Client: The target is a type II bacterial toxin-antitoxin system ParE-like toxin domain-containing protein from Halanaerobiales.

Target sequence: MSDYSIEIIHLIKNDLKKLKHQKEDAINQIISLENNPVKKSKSLSGILKGLRSFQFTLADGQYRAIFKILEDNKVYLLIIIGSRQNIYLEAKRRVKSLKKQVLI

Starting minibinder: SEETTRRILRYARRIGQRKGRALLRRLLRAAGPGASEEERARIRSRARRAALFLHLLVYANATEKDIEQQ

The predicted pose of the binder on its target:
């Protein structure tokens, strides 16, 4: 099994804050990605090509963590955490911004 | 601000790393020289998860005031 370290973009702080009382449960599920992140996630396409989506469930519904695996550094970079609805529109915005800053 | 958030991220990472190292030392010492490699691997994984958990939790909750005390 490969072990990855986690890196976060600065926008993740607000994503976590929006989870309020559920943030600890969400964090516990997201850190499980340190083991077998490819097996636990799905590859994305289109403008999000090269990113992966991890689906998890909190008390109020279905959530996604969208991330990129940086294989040469054994790092998975968290890009966005959010509910199933509307997460992909915001993810597209963040990806455009990150590419402009040459961060991914 | 983006710069303030990056400083909070670095702070949170340091806090998580400190917890992970402390827990690792404590658990390995408690397990002793007779512990199996499987048990040692479980201890390392537990310490790593504790570091990651605290890193993200502190990052979510910390403010600029917390980093002014460094």
């Amino acid at each position: 099994m490969s072990d990855y370290s986690i890196e976060i973009i600065h926008l993740i702080k607000n994503d976590l804050k929006k989870l309020k009382h559920q943030k600890e449960d969400a964090i516990n599920q997201i850190i499980s990605l340190e083991n077998n992140p490819v097996k636990k996630s799905k590859s994305l396409s289109g403008i999000l090509k090269g990113l992966r989506s991890f689906q998890f469930t909190l008390a109020d519904g279905q959530y996604r963590a969208i991330f990129k695996i940086l294989e040469d550094n054994k790092v998975y970079l968290l890009i966005i955490i959010g509910s199933r609805q509307n997460i992909y529109l915001e993810a597209k915005r963040r990806v455009k911004s990150l590419k402009k800053q040459v961060l991914i | 601000s983006e710069e303030t958030t990056r400083r909070i991220l670095r702070y949170a990472r340091r806090i998580g790393q400190r917890k992970g190292r402390a827990l690792l030392r404590r658990l390995l010492r408690a397990a002793g020289p007779g512990a199996s490699e499987e048990e040692r691997a479980r201890i390392r994984s537990r310490a790593r998860r504790a570091a990651l958990f605290l890193h993200l939790l502190v990052y979510a909750n910390a403010t600029e005031k917390d980093i002014e005390q460094q």

Consultant: All structures and effects here come from a prediction model, and real binding may differ.

Client: What does F53S do to the binder?

Consultant: Predicted affinity falls sharply. F53, in helix 2, lies against target E24, I27 and N28, whereas serine only grazes I27, N28 and I31. Binder L52 also loses target E34. Serine is probably too small and polar to cover this patch.

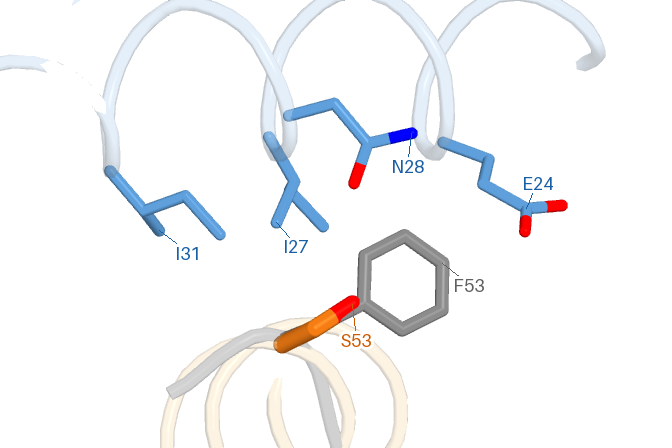
F53S beside target E24, I27, N28 and I31, with the old side chain gray, the new one orange and target residues blue. Here and below, any dashes link polar atoms that lie close in one sampled model; the discussion ignores those that don't recur across predictions.

Client: And L52A, next door?

Consultant: It is predicted to bind more weakly than the start. Leucine spans target I6, I31 and E34, while alanine reaches only I31. Binder R49 gains a salt bridge to target E34, apparently too little to replace the lost packing here.

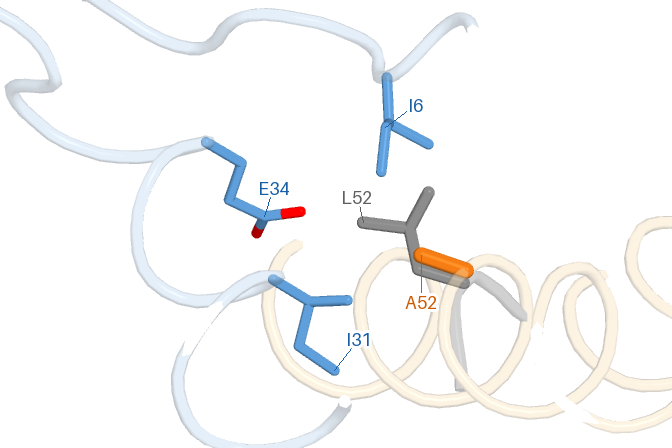
L52A with target I6, I31 and E34.

Client: What about L9P/F53V?

Consultant: That mutant comes out far behind in the prediction, with no reliable placement on the target. Binder L9 rested on target I8. Proline could disrupt helix 1, and valine has less reach than the F53 ring, but their effects can't be separated.

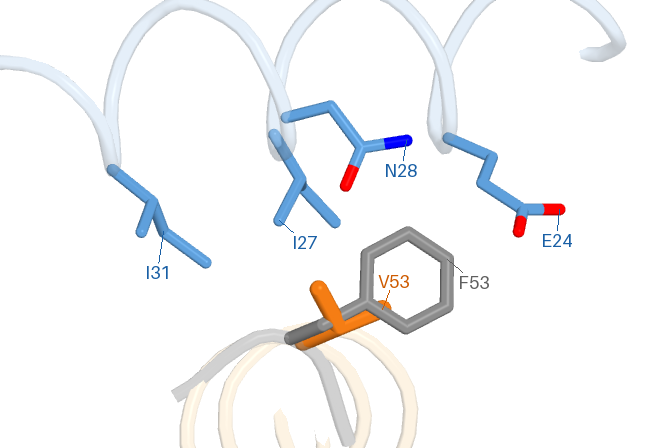
F53V with target E24, I27, N28 and I31.

Client: How does R48K/N61Y fare?

Consultant: Predicted affinity is much lower, and the binding arrangement is uncertain. In helix 2, R48 formed salt bridges with target D3 and E34, and N61 hydrogen-bonded to target K23. Lysine's shorter reach, tyrosine's bulk or both could be responsible.

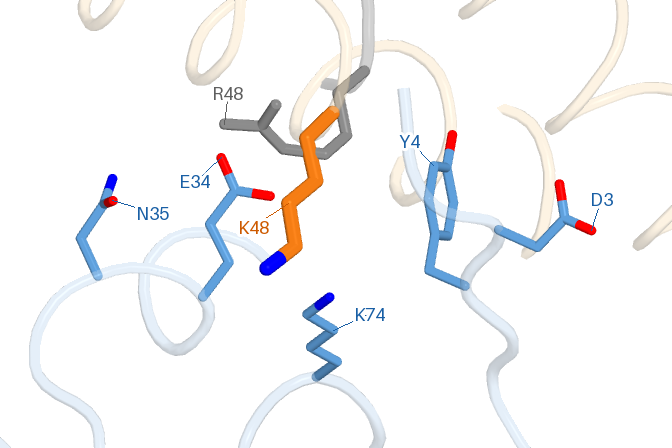
R48K with target D3, Y4, E34 and N35.

Client: And A62E, in the loop after helix 2?

Consultant: It is computed to be strongly unfavorable, and no dependable complex emerges. A62 hydrogen-bonded to target K13 through its backbone, which glutamate could also do, so that contact doesn't explain the drop.

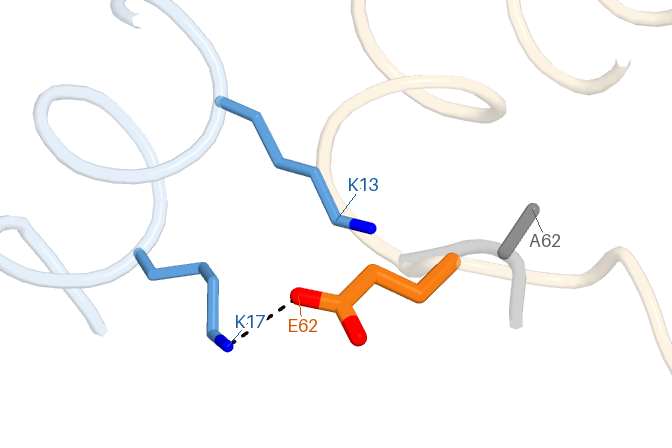
A62E with target K13 and K17.

Client: What happens with R13K in the binder's helix 1?

Consultant: Predicted affinity rises, and this mutant replaces the start as the current lead. Arginine formed a salt bridge with target E7, while lysine keeps the charge but finds no lasting partner. Binder A60 gains contact with target K23, but it also did so with F53S, so the reason for the gain is unclear.

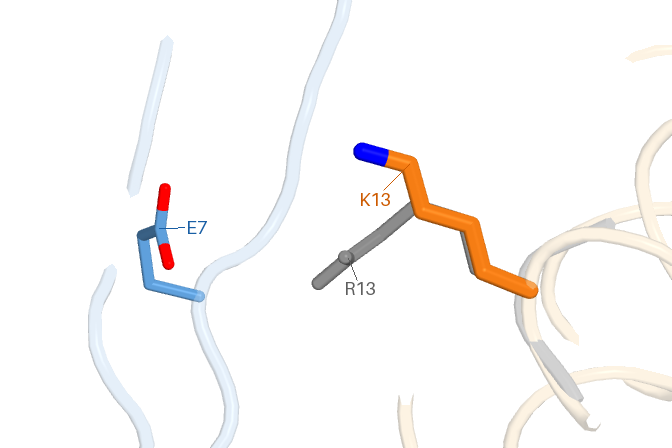
R13K with target E7.

Client: Suppose Y59F is added.

Consultant: The mutant is predicted to bind more tightly, making R13K/Y59F the current lead. In helix 2, tyrosine hydrogen-bonded to the backbone of target I9, H10 and K13. Phenylalanine gives up those bonds but still sits against target I8, I12 and K13, adds packing with H10, and keeps its own backbone bond to K13. The binder's K13 also forms a salt bridge with target E7. The ring seems to be what matters, perhaps because the hydroxyl's bonds didn't repay the cost of taking it out of water.

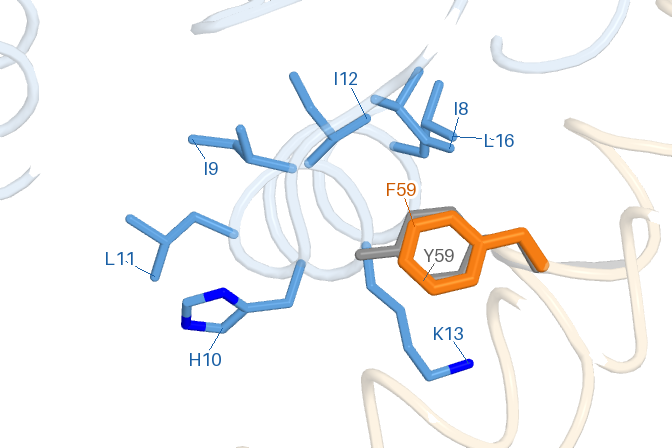
Y59F with target I8, I9, H10, I12 and K13.

Client: What does K13E/F53M do?

Consultant: It comes out behind the current lead in the prediction. Glutamate loses the salt bridge to target E7, whose charge it shares. Methionine covers the ring's former partners plus target I31, but binder L57 and N61 both let go of target K23. Either edit could account for the decline.

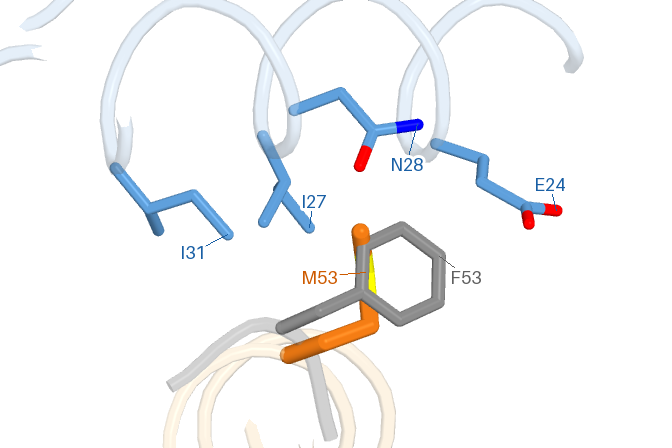
F53M with target E24, I27, N28 and I31.

Client: And E2R/A62L?

Consultant: Predicted affinity is lower. Binder position 2, in helix 1, still leans on target H10, and position 62 retains its backbone bond to target K13. One edit reverses a charge and the other adds bulk, but the contacts offer no explanation.

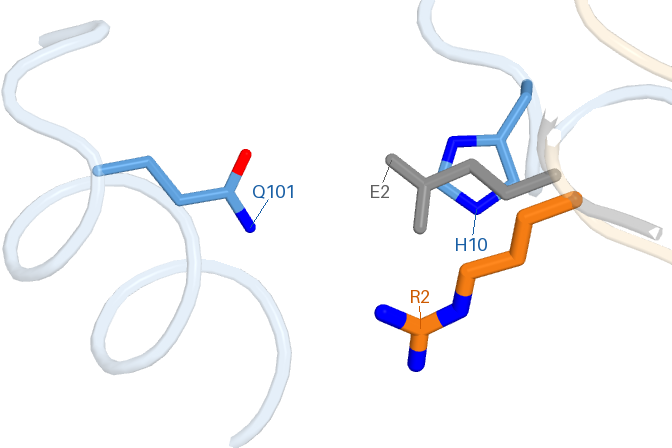
E2R with target H10 and Q101.

Client: How about K13R/L52A?

Consultant: Predicted affinity is about the same, so the current lead stays. Arginine keeps the salt bridge to target E7, and alanine again touches only target I31. Elsewhere, binder R6 gains a hydrogen bond to target Q101, and binder R48 trades its salt bridge with target E34 for packing against D3. Earlier comparisons favored both lysine and leucine, so those preferences seem to depend on the surrounding sequence.

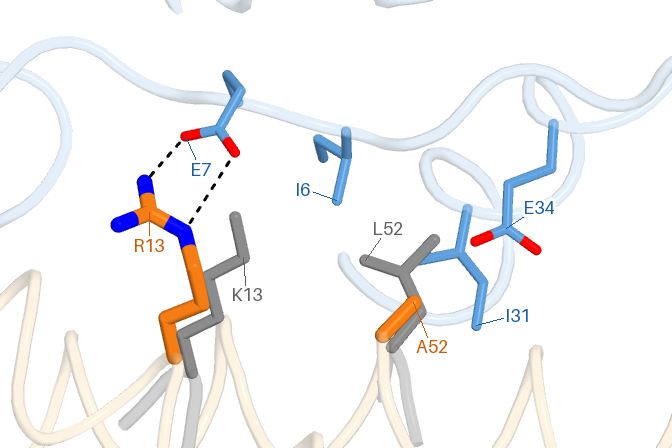
K13R/L52A with target I6, E7, I31 and E34.

Client: What about A60R?

Consultant: This mutant is predicted to bind far more weakly, and its position on the target is unresolved. A60, near the end of helix 2, nestles against target L16 while its backbone bonds to target K13. Such a close approach probably leaves no room for arginine.

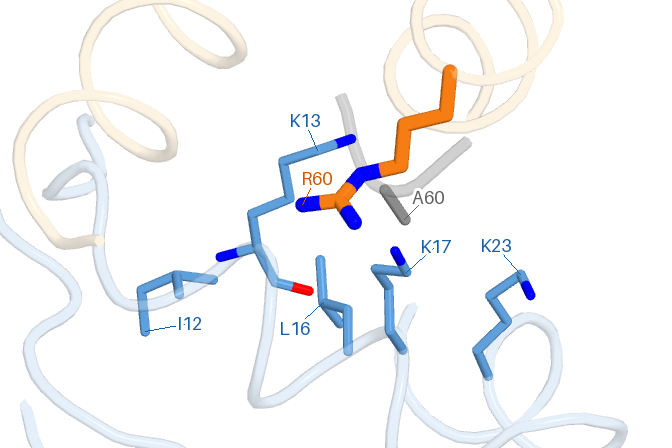
A60R laid onto the current lead's pose, with target K13, L16, K17 and K23.

Client: How does A62E behave in the current lead?

Consultant: It is computed to be unfavorable, though less severely than in the starting design. The backbone bond to target K13 survives, while binder L52 loses target E34. Glutamate gains no salt bridge despite the nearby lysine, and the cause of the penalty remains unclear.

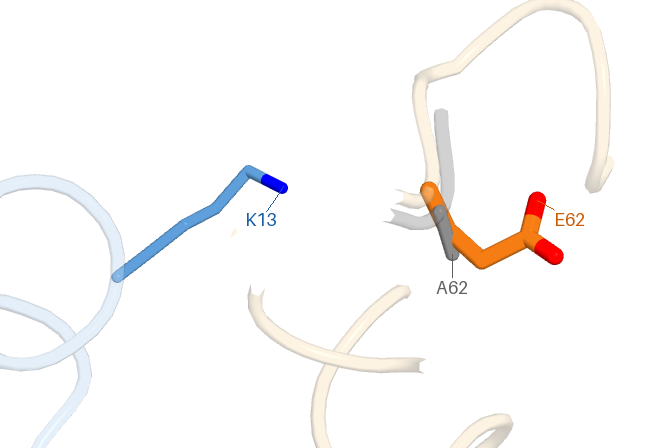
A62E with target K13.

Client: And A60W?

Consultant: Predicted affinity falls steeply, with no trustworthy bound structure. Tryptophan is hydrophobic, like alanine's partner L16 on the target, but far larger than a methyl group. Together with A60R, this suggests a limit on size regardless of charge.

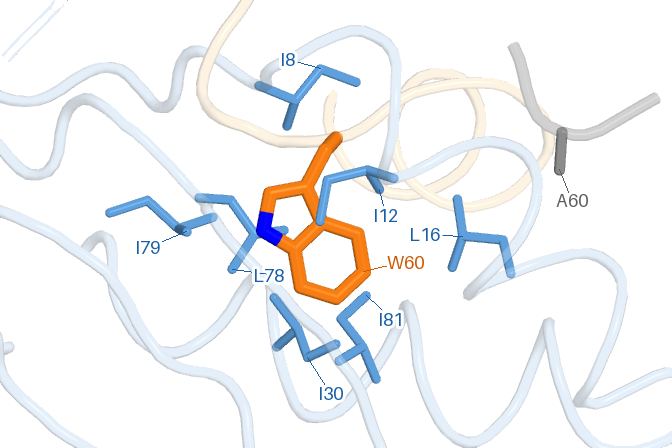
A60W laid onto the current lead's pose, with target I8, I12, L16 and I30.

Client: What comes of R48A/A60K?

Consultant: It comes out far behind in the prediction and can't be placed with confidence. Alanine cannot make R48's salt bridge to target E34, and lysine puts another long side chain beside target L16. Crowding would fit the other edits at binder position 60, though R48A may contribute.

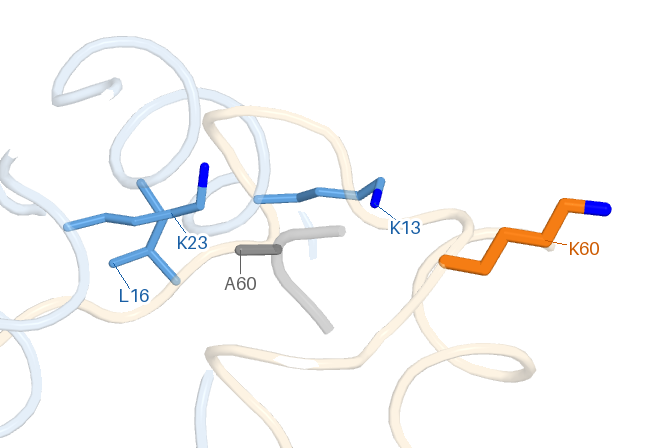
A60K laid onto the current lead's pose, with target K13, L16 and K23.

Client: And the binder edits I8W/N61Q?

Consultant: The pair is computed to be highly unfavorable, leaving the complex poorly defined. Binder I8, in helix 1, only brushed target K13, and N61 hydrogen-bonded to target K23. Tryptophan may crowd its surroundings, or the longer glutamine may misplace the amide, but neither edit appears alone.

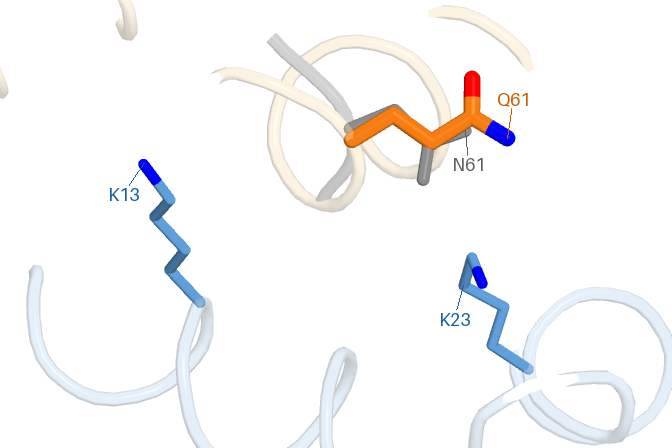
N61Q with target K13 and K23.

Client: What does L24V do in helix 1?

Consultant: Predicted affinity is essentially unchanged, and the edit isn't kept. Leucine touched target M1, while the shorter valine has no consistent contact, and binder L52 loses target E34. Those contacts appear to matter little here.

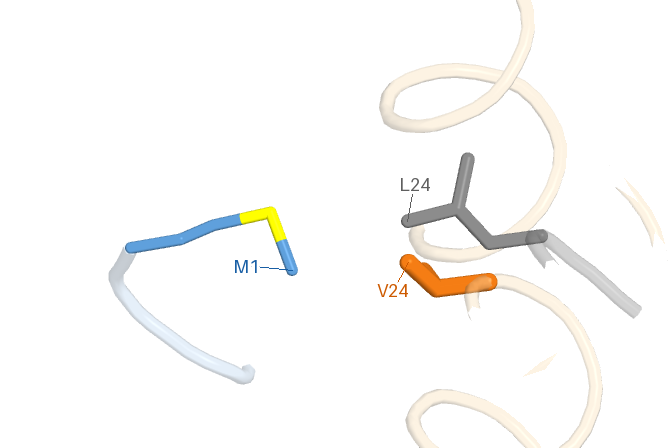
L24V with target M1.

Client: And R44K in helix 2?

Consultant: It comes out about level in the prediction, so the current lead stands. Neither residue steadily engages the target, and both are positive, which fits a neutral result.

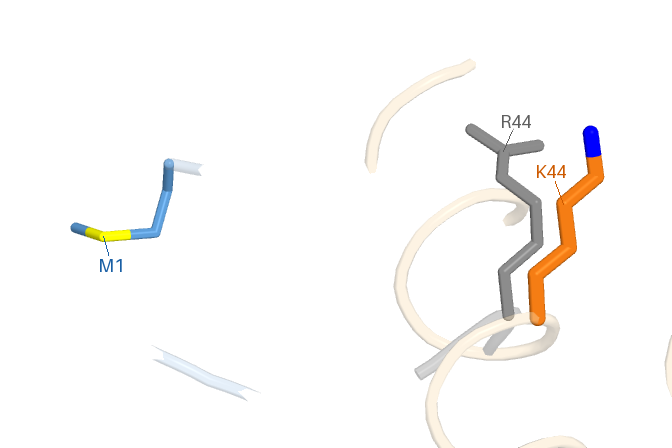
R44K with target M1.

Client: How does L52S/F59D fare?

Consultant: Predicted affinity is far lower, and no convincing bound arrangement remains. Binder L52 covered target I6, I31 and E34, while F59 lay against target I8, H10, I12 and K13. A small polar serine and a charged aspartate are probably poor partners for these isoleucine-rich surfaces, though the loss can't be divided between the two edits.

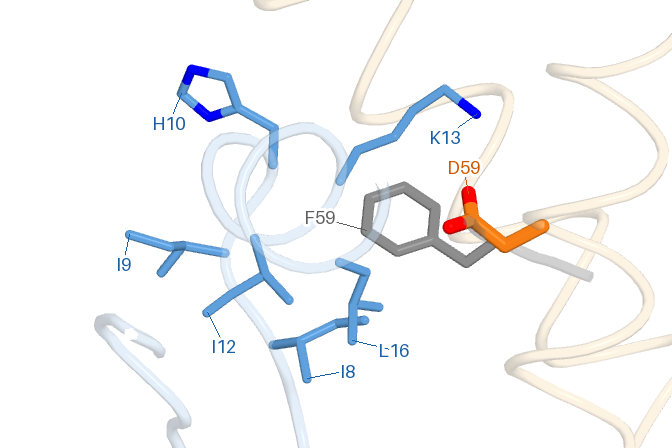
F59D laid onto the current lead's pose, with target I8, H10, I12 and K13.

Client: What about Q17M/H55F?

Consultant: Predicted affinity is higher, and this mutant becomes the current lead. Q17 in helix 1 had no stable partner, but methionine lies along target M1, S2, D3 and Y4, with a backbone hydrogen bond to Y4. H55 in helix 2 only skimmed target I8, while phenylalanine presses against both Y4 and I8. Binder K13 adds a backbone bond to target Y4, although binder L52 loses target E34. The two nonpolar side chains plausibly enclose Y4 together, but neither can be credited separately.

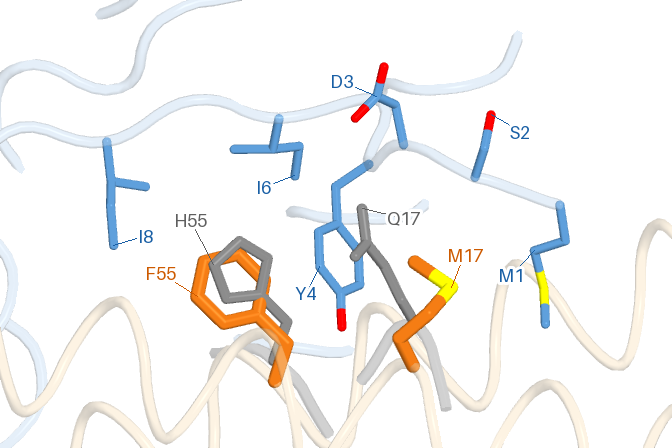
Q17M/H55F with target M1, S2, D3, Y4, I6 and I8.

Client: Which design is best overall?

Consultant: It is the mutant carrying R13K/Q17M/H55F/Y59F. It is predicted to bind far more tightly than the start, and its interface is modelled with confidence.

Final sequence: SEETTRRILRYAKRIGMRKGRALLRRLLRAAGPGASEEERARIRSRARRAALFLFLLVFANATEKDIEQQ

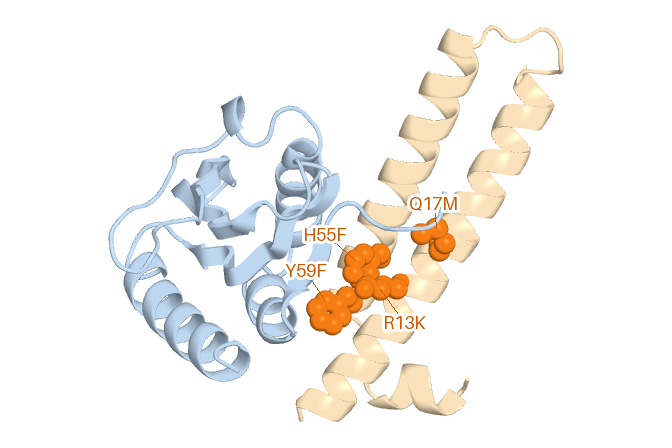
The whole final complex, with the target pale blue, the binder pale orange and the side chains of R13K/Q17M/H55F/Y59F as orange spheres.

Client: So what does this target want from a binder?

Consultant: The predictions favor a nonpolar face on helix 2, where binder L52, F53, F55, L56, L57 and F59 cover target Y4, I6, I8, I12, I27 and I31. Binder position 53 appears to need a large hydrophobic side chain, and position 59 does better with phenylalanine than tyrosine. Leucine is the safer choice at 52, although alanine is tolerated in one combination. At the end of that helix, the favored arrangement is a small alanine at 60 against target L16, asparagine at 61 bonding to target K23, and alanine at 62 offering its backbone to target K13.

Helix 1 extends the modelled interface, with binder E2 and T5 on target H10, binder L9 on target I8, and a positive side chain at 13 facing target E7. Methionine at 17 and phenylalanine at 55 are favored as a pair around target Y4.

The predictions argue most clearly against bulk at binder position 60, serine at 53 and glutamate at 62. Proline at 9, polar replacements at 52 and 59 together, and changes to R48 or N61 also look risky, but that evidence comes only from paired edits.